# Side-chain replacements in a nanobody modelled against WhiB

The target was the transcriptional regulator WhiB from Pseudonocardiaceae, possibly a single domain of it.

Target sequence: MPAPESLHYGRLDAAGRFAEADPHQLHRQVESTVERGCRDAAPEEFFPADGTRFSREALLEERDRIDTLCRSCPVREECLAAALLRGEIYGGWGGLTQPDYQVVQRLWRQRKSDRAA

Starting nanobody (the binder), numbered sequentially along the chain: QVQLQESGGGLVQPGGSLRLSCAASGSIFAILLMGWYRQTPGNQRELVATIVGRDATYYADSLKGRFTISRENAENTVYLQMNSLKPEDTAIYYCKYKIIDLDGIYRSYWGQGTQVTVSS

Here is the predicted structure of the unmutated complex.
């Protein structure tokens, strides 16, 4: 995993607002939001094209494309938080590529462990 | 490689129900998306419902409330429960999987299609 960057901490902080939320309720809010970019995009547009290698370098090249899909989405932070609360392992969520999501997921788990201690 | 086995289609009267299933087998490292699309003659294939990741479900707006997508975790199987069927639901229904294969490559697979006909 790459070292955390300012991008990851910013997204982690934004998702933290929902740390106590019900993940199923958050997902229903995301799914029902009419004006979000992800509603208009086919679900496969949020994954790399067929034939792409599942590697950190190849997936990080997707940052600009994924940001374009999600930049103006009003539930972007809810989408990320819901995925974190569900324990999603694969995929990009809340405007993050797969490798970026995994960095945020690691930081999220660390914060939950620290608070529980 | 990966094989998809679809079942459950057929002829049904308006107001009836059908349950489609699609099982995936073969060289799968991870399943990213499972779903159902449908197509009528002369039209493009349209989304019906998907499950993204573990259990994030999405439905076409016009079908919400009548169709339910679900999965069986132990068997790599996706289901579509179709209730209150109408003649306009008549179409060929295709299952789709998007996966990461054992070589670490993103790949999509489509079923061969299952006819659903709603008519008296």
């Amino acid at each position: 995993m790459p070292a955390p960057e300012s991008l990851h901490y910013g997204r982690l902080d934004a998702a933290g607002r929902f740390a106590e939320a019900d993940p199923h309720q958050l997902h229903r809010q995301v799914e029902s939001t009419v004006e979000r970019g992800c509603r208009d995009a086919a679900p496969e547009e949020f994954f790399p094209a067929d034939g792409t290698r599942f590697s950190r370098e190849a997936l990080l090249e997707e940052r600009d494309r994924i940001d374009t899909l999600c930049r103006s989405c009003p539930v972007r932070e809810e989408c990320l938080a819901a995925a974190l609360l569900r324990g999603e392992i694969y995929g990009g969520w809340g405007g993050l590529t797969q490798p970026d999501y995994q960095v945020v997921q690691r930081l999220w788990r660390q914060r939950k462990s620290d608070r529980a201690a | 490689q990966v094989q998809l086995q679809e079942s459950g289609g057929g002829l049904v009267q308006p107001g009836g129900s059908l349950r489609l299933s699609c099982a995936a087998s073969g060289s799968i490292f991870a399943i990213l998306l499972m779903g159902w699309y449908r197509q009528t003659p002369g039209n493009q294939r349209e989304l019906v419902a998907t499950i993204v990741g573990r259990d994030a479900t999405y439905y076409a707006d016009s079908l919400k409330g009548r169709f339910t997508i679900s999965r069986e975790n132990a068997e790599n199987t996706v289901y579509l429960q179709m209730n209150s069927l109408k003649p306009e639901d008549t179409a060929i229904y295709y299952c789709k999987y998007k996966i990461i294969d054992l070589d670490g490559i993103y790949r999509s697979y489509w079923g061969q299609g299952t006819q659903v006909t709603v008519s008296s």

All structures were computed, and every statement about binding rests on a prediction rather than a measurement.

## Asp55→Ser/Tyr58→Asn/Ser108→Tyr

The variant Asp55→Ser/Tyr58→Asn/Ser108→Tyr was predicted to bind far more loosely than the starting design, which remained the reference, meaning the best design so far. In the reference, binder Asp55 in CDR2 formed a salt bridge with target Arg86, and binder Tyr58 lay against target His27 and Glu31. Binder Ser108 in CDR3 was hydrogen-bonded to target Asp50. The variant could not be placed reliably, so the fate of these contacts was unknown.

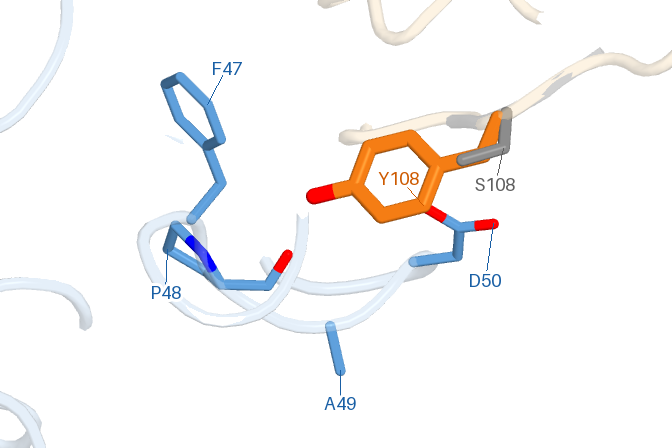
Ser108→Tyr, laid onto the earlier pose near target Phe47 and Asp50, with the old side chain gray, the new one orange and target residues blue. The close-ups each come from a single predicted structure, whose polar contacts are dashed; the discussion ignores those that don't recur across predictions.

## Gly53→His/Tyr106→Trp/Ser108→Pro

With Gly53→His/Tyr106→Trp/Ser108→Pro, the modelled complex was much weaker than the reference and had no dependable geometry. Binder Gly53 had only grazed target Glu88 and Trp93, whereas Tyr106 had nestled among target Pro48, Thr52, Arg53, Phe54 and Leu59. Added bulk may have crowded either site. Proline also lacks the hydroxyl and backbone NH with which serine can bond to an aspartate such as target Asp50.

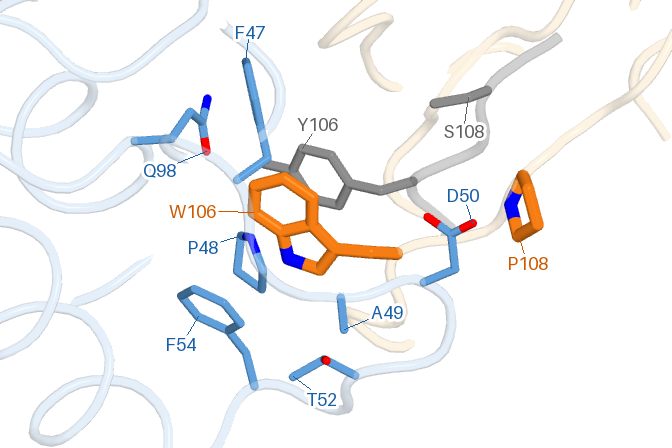
Tyr106→Trp and Ser108→Pro near target Pro48, Asp50, Thr52 and Phe54.

## Tyr106→Phe

In this binder, Tyr106→Phe strengthened predicted binding, and the variant became the reference. The new CDR3 ring met the same target residues, Pro48, Thr52, Arg53, Phe54 and Leu59, and the backbone hydrogen bonds to target Gly51 and Thr52 persisted. The hydroxyl thus appeared dispensable. The contacts did not explain the gain, since elsewhere binder Thr50 merely lost touch with target Pro43, and binder Ile105 with target Thr52.

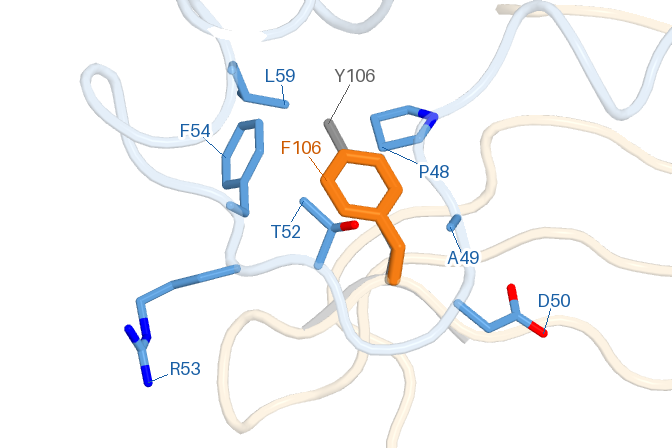
Tyr106→Phe among target Pro48, Thr52, Arg53, Phe54 and Leu59.

## Ala56→Phe/Phe106→Tyr/Arg107→Gln

Ala56→Phe/Phe106→Tyr/Arg107→Gln appeared to lower predicted affinity and was not retained. Binder Phe56 touched target His27 and Trp93 as alanine had, but neighbouring Thr57 and Tyr58 lost their contacts with the target helix bearing His27 and Glu31. The restored Tyr106 bonded to target Gln98 while leaving Arg53 and Leu59. Binder position 107 remained marginal, near target Asp50. Changes in both CDR2 and CDR3 prevented attribution to one replacement.

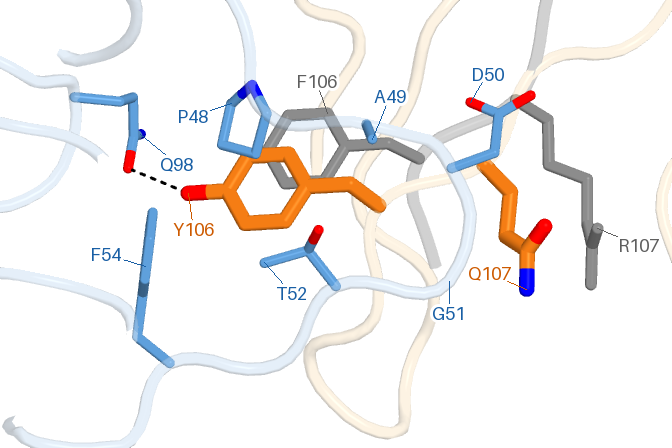
Phe106→Tyr and Arg107→Gln near target Pro48, Asp50, Phe54 and Gln98.

## Arg54→Lys/Ile100→Ser/Ile105→Leu

The prediction for Arg54→Lys/Ile100→Ser/Ile105→Leu was of much looser binding than the reference. Binder Lys54 reproduced the arginine's contacts with target Glu88 and the Arg86 backbone. In CDR3, however, Ser100 gave up the isoleucine's hydrophobic contact with target Phe54, and Leu105 no longer rested on target Gly51 and Arg53. Backbone bonds from binder Gly104 to target Phe54 and from binder Phe106 to target Thr52 also disappeared, suggesting that CDR3 had partly peeled away.

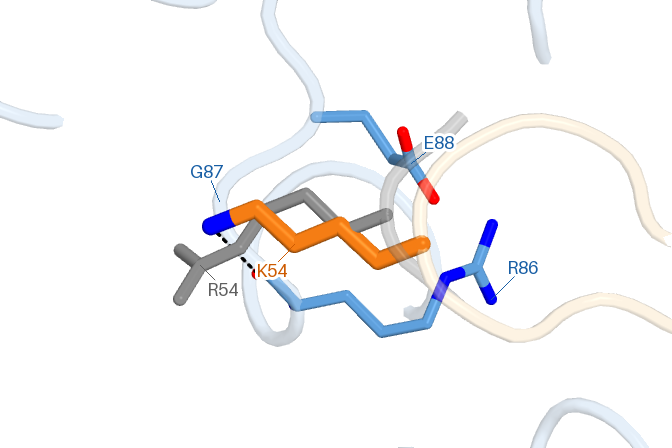
Arg54→Lys beside target Arg86, Gly87 and Glu88.

## Ile105→Thr/Phe106→Tyr/Arg107→Gln

The Ile105→Thr/Phe106→Tyr/Arg107→Gln complex was computed to hold together less tightly than the reference. The smaller, more polar Thr105 kept target Gly51 but lost Arg53. Binder Tyr106 again bonded to target Gln98 and left Arg53 and Leu59, while Gln107 skimmed target Asp50 and Gly51. Binder Ile100 also lost target Phe54. The new hydrogen bond seemingly did not make up for the reduced packing.

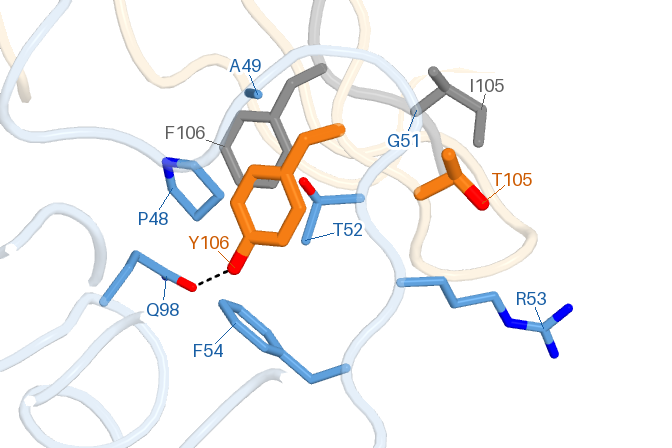
Ile105→Thr and Phe106→Tyr near target Gly51, Arg53, Phe54 and Gln98.

## Met34→Ser/Asp55→Gly/Lys98→Phe

Together, Met34→Ser/Asp55→Gly/Lys98→Phe reduced predicted binding. Binder position 34 in CDR1 made no persistent target contact with either side chain, and Gly55 forfeited the salt bridge to target Arg86. In CDR3, Phe98 lay against target Glu44 and Phe47 but could supply neither the lysine's salt bridge to Asp50 nor its hydrogen bond to the Pro48 backbone. Lost charge pairing was a plausible cause, although no replacement was isolated.

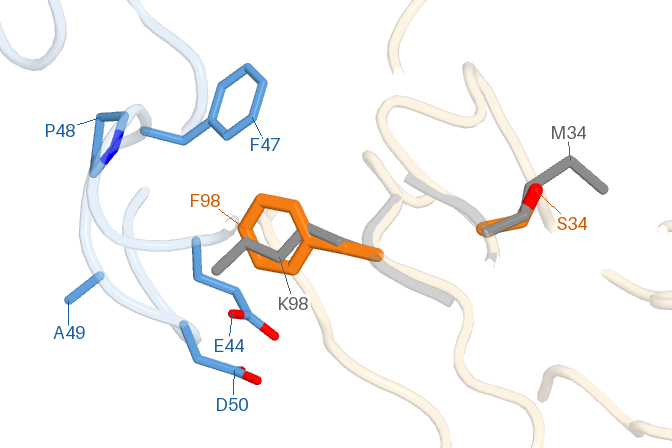
Lys98→Phe and Met34→Ser, with target Glu44, Phe47, Pro48 and Asp50.

## Leu33→Asn/Tyr59→Ser/Lys96→Glu

Leu33→Asn/Tyr59→Ser/Lys96→Glu left predicted affinity far lower, with no trustworthy binding mode. In the reference, binder Leu33 covered target Pro43 and Phe47, the backbone of binder Tyr59 bonded to target Glu31, and binder Lys96 paired with target Glu44. The variant offered an amide to a nonpolar patch and an acid to another acid, either of which could have been costly.

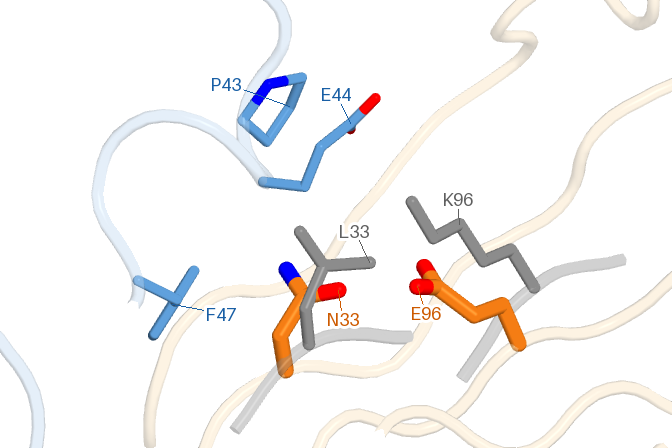
Leu33→Asn and Lys96→Glu near target Pro43, Glu44 and Phe47.

## Phe29→Val/Tyr58→Leu/Arg107→Ile

The variant Phe29→Val/Tyr58→Leu/Arg107→Ile was expected to be a much looser binder than the reference, and its position on the target was unresolved. Binder Phe29 in CDR1 had leaned on target Tyr90, and Tyr58 on target His27 and Glu31. Smaller aliphatic groups may have been poor substitutes for these broad rings. Ile107 additionally removed a positive charge near target Asp50.

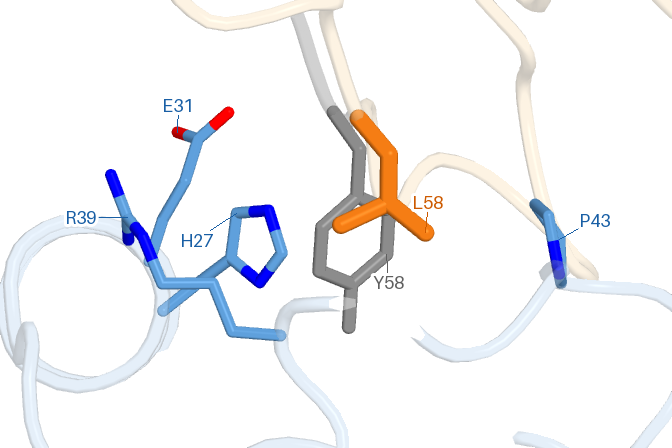
Tyr58→Leu near target His27, Glu31, Arg39 and Pro43.

## Leu32→Asp/Leu33→Glu/Tyr58→Ala

For Leu32→Asp/Leu33→Glu/Tyr58→Ala, modelled binding was far weaker than that of the reference, and no credible arrangement emerged. The binder's CDR1 leucines had covered target Pro43, Phe47 and Tyr90. Burying carboxylates against such a surface would strip them of water with little compensation. Ala58 also removed the ring that had reached target His27 and Glu31.

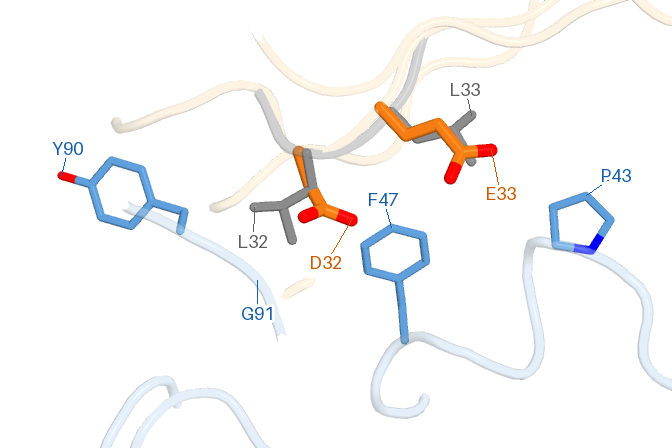
Leu32→Asp and Leu33→Glu, laid onto the earlier pose near target Pro43, Phe47 and Tyr90.

## Arg107→Gln

On its own, Arg107→Gln reduced predicted binding. The binder's arginine had barely reached target Asp50, and glutamine only brushed Asp50 and Gly51, so direct contacts offered little explanation. A positive charge near this acidic residue may have helped at longer range. The replacement could also have contributed to the declines of both earlier variants that contained it.

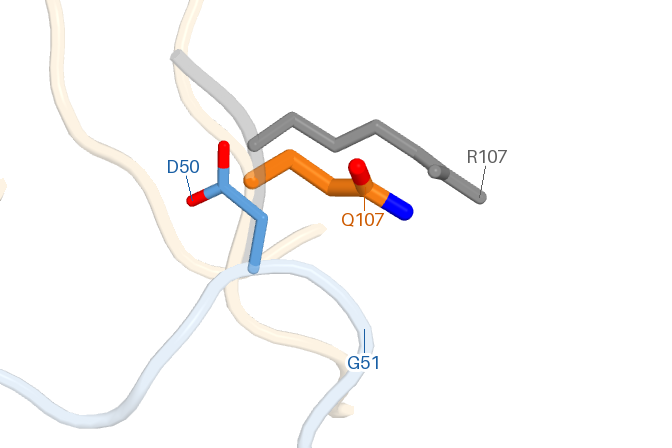
Arg107→Gln beside target Asp50 and Gly51.

## Leu32→Gly/Leu33→Asp/Thr57→Ile

Leu32→Gly/Leu33→Asp/Thr57→Ile gave a much lower predicted affinity, and the variant could not be docked with confidence. Glycine removed the binder side chain that had met target Phe47 and Tyr90, while aspartate introduced charge where leucine had met target Pro43 and Phe47. Binder Thr57 had bonded to target His27 through its backbone, which isoleucine could in principle preserve. The loss of hydrophobic cover in CDR1 therefore seemed the likelier cause.

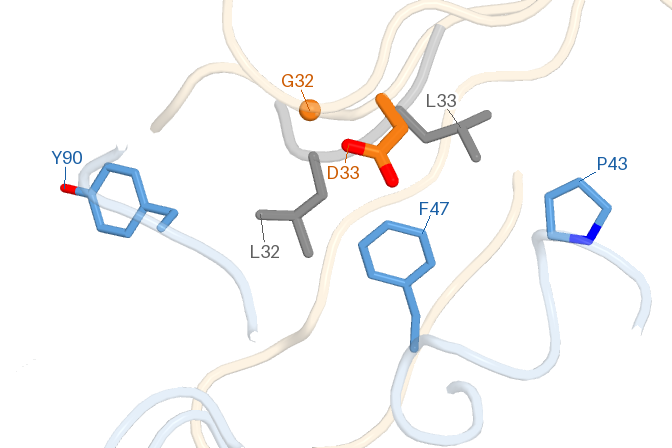
Leu32→Gly and Leu33→Asp, laid onto the earlier pose near target Pro43, Phe47 and Tyr90.

## Tyr58→His

The Tyr58→His variant was predicted to bind far more loosely than the reference. The binder's histidine stayed against target Glu31 and gained a hydrogen bond to it, but no longer reached His27. The backbone bond from binder Tyr59 to target Glu31 was also lost. This single replacement suggested that the target helix favored the larger tyrosine ring, consistent with the declines of the variants carrying asparagine, leucine or alanine here.

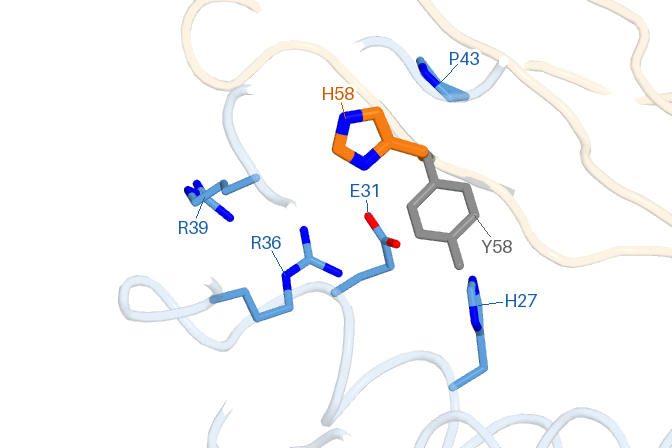
Tyr58→His near target His27, Glu31 and Arg36.

## Phe29→Asn/Leu32→Asp/Ile105→Val

With Phe29→Asn/Leu32→Asp/Ile105→Val, the computed complex was much less tight than the reference. Binder Asn29 and Asp32 both lost target Tyr90, although Asp32 still touched Phe47. Binder Val105 preserved the isoleucine's contacts with target Gly51 and Arg53. The pattern pointed toward the polar CDR1 replacements, but the disturbance spread further: CDR2 lost backbone bonds to target His27 and Glu31, and binder Ile100 left target Phe54.

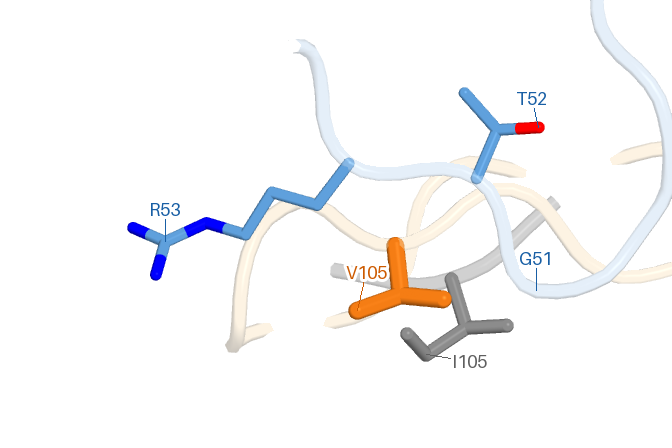
Ile105→Val beside target Gly51, Thr52 and Arg53.

## Arg54→Thr/Thr57→Lys/Phe106→Tyr

Arg54→Thr/Thr57→Lys/Phe106→Tyr increased predicted binding, and the variant became the new reference. Binder Thr54 gave up the arginine's bond to the target Arg86 backbone but added a side-chain hydrogen bond to Glu88. Binder Asp55 lost both its salt bridge to target Arg86 and its unfavorable proximity to Glu88. Lys57 kept the backbone bond to target His27, and Tyr106 kept all the phenylalanine's contacts.

A better fit of CDR2 around target Glu88 may have driven the gain, since tyrosine at 106 had earlier fared worse than phenylalanine. Neither CDR2 replacement was examined alone.

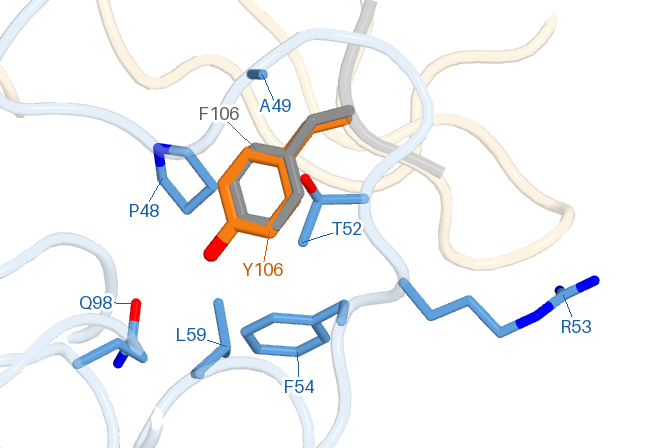
Phe106→Tyr among target Pro48, Thr52, Arg53, Phe54 and Leu59.

## Lys98→Tyr

Lys98→Tyr appeared to leave predicted affinity far below that of the new reference. The binder's tyrosine maintained contact with target Phe47 and a hydrogen bond to the Pro48 backbone, but the salt bridge to Asp50 was gone. Binder Val52 and Ile100 also lost target Phe47 and Phe54, respectively. Together with the Phe98 variant, this suggested that the site needed a slender, positively charged side chain rather than a ring.

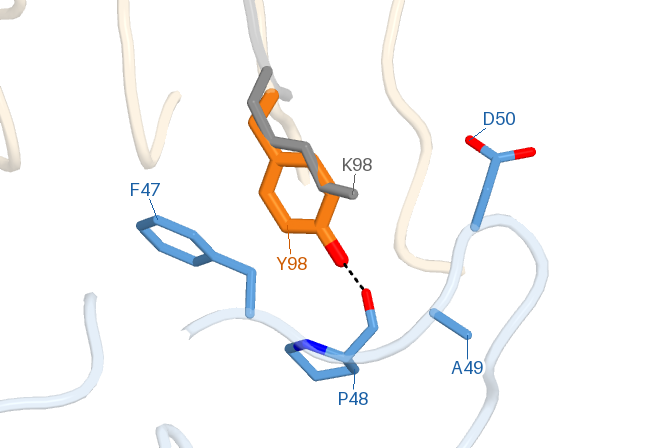
Lys98→Tyr near target Phe47, Pro48 and Asp50.

## Tyr106→Arg

The variant Tyr106→Arg was expected to bind much more loosely than the reference. The binder's arginine touched target Pro48 and Asp50 but abandoned Thr52, Arg53, Phe54 and Leu59, and the backbone bonds to Gly51 and Thr52 vanished. Some CDR1 and CDR2 contacts were lost too. A ring of suitable size probably filled this site and held the CDR3 backbone in register, which a flexible, charged chain could not do.

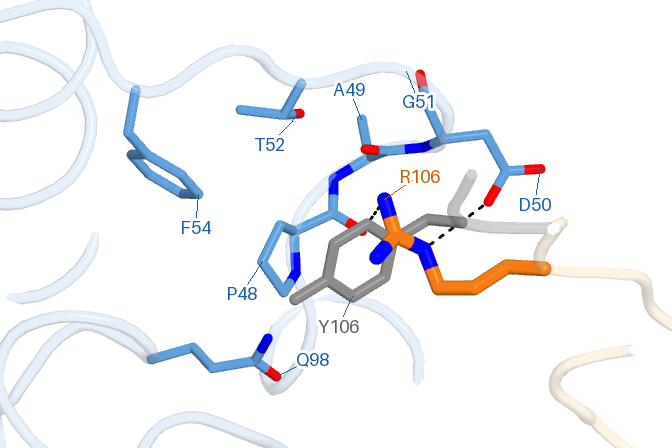
Tyr106→Arg near target Pro48, Asp50, Thr52 and Phe54.

## The resulting design and the target's preferences

The best design was the Arg54→Thr/Thr57→Lys/Phe106→Tyr variant. Because position 106 had returned to tyrosine, it differed from the start only by Arg54→Thr/Thr57→Lys. Its predicted binding was far better than that of the starting design, and its interface was modelled with moderate confidence.

Final sequence: QVQLQESGGGLVQPGGSLRLSCAASGSIFAILLMGWYRQTPGNQRELVATIVGTDAKYYADSLKGRFTISRENAENTVYLQMNSLKPEDTAIYYCKYKIIDLDGIYRSYWGQGTQVTVSS

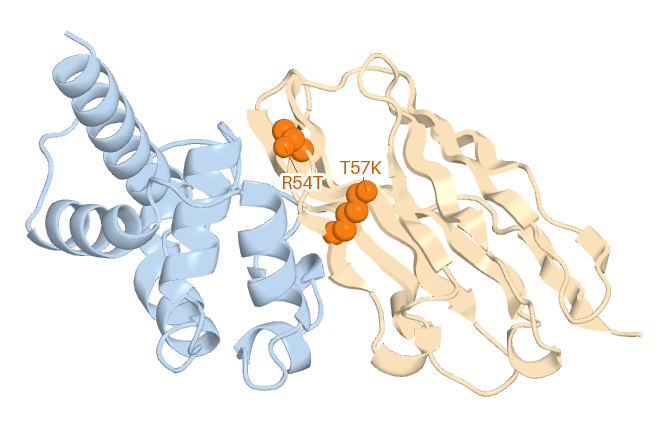
The final complex, with the target pale blue, the binder pale orange and the side chains that differ from the start as orange spheres.

Along the target loop from Phe47 to Phe54, the predictions favored phenylalanine or tyrosine at binder position 106, lysine at 98 and arginine over glutamine at 107. The best design also kept isoleucine at 100 and 105 and serine at 108. Against the target helix bearing His27 and Glu31, tyrosine was favored at binder position 58, and threonine at 54, facing target Glu88, was favored in combination with lysine at 57.

On evidence from combined replacements only, the predictions favored hydrophobic residues at binder positions 29, 32 and 33, over target Phe47 and Tyr90, and lysine at 96, opposite target Glu44. They disfavored polar or acidic groups on that CDR1 surface, smaller side chains at 58, rings at 98 and arginine at 106. A new hydrogen bond was generally a poor exchange for established packing.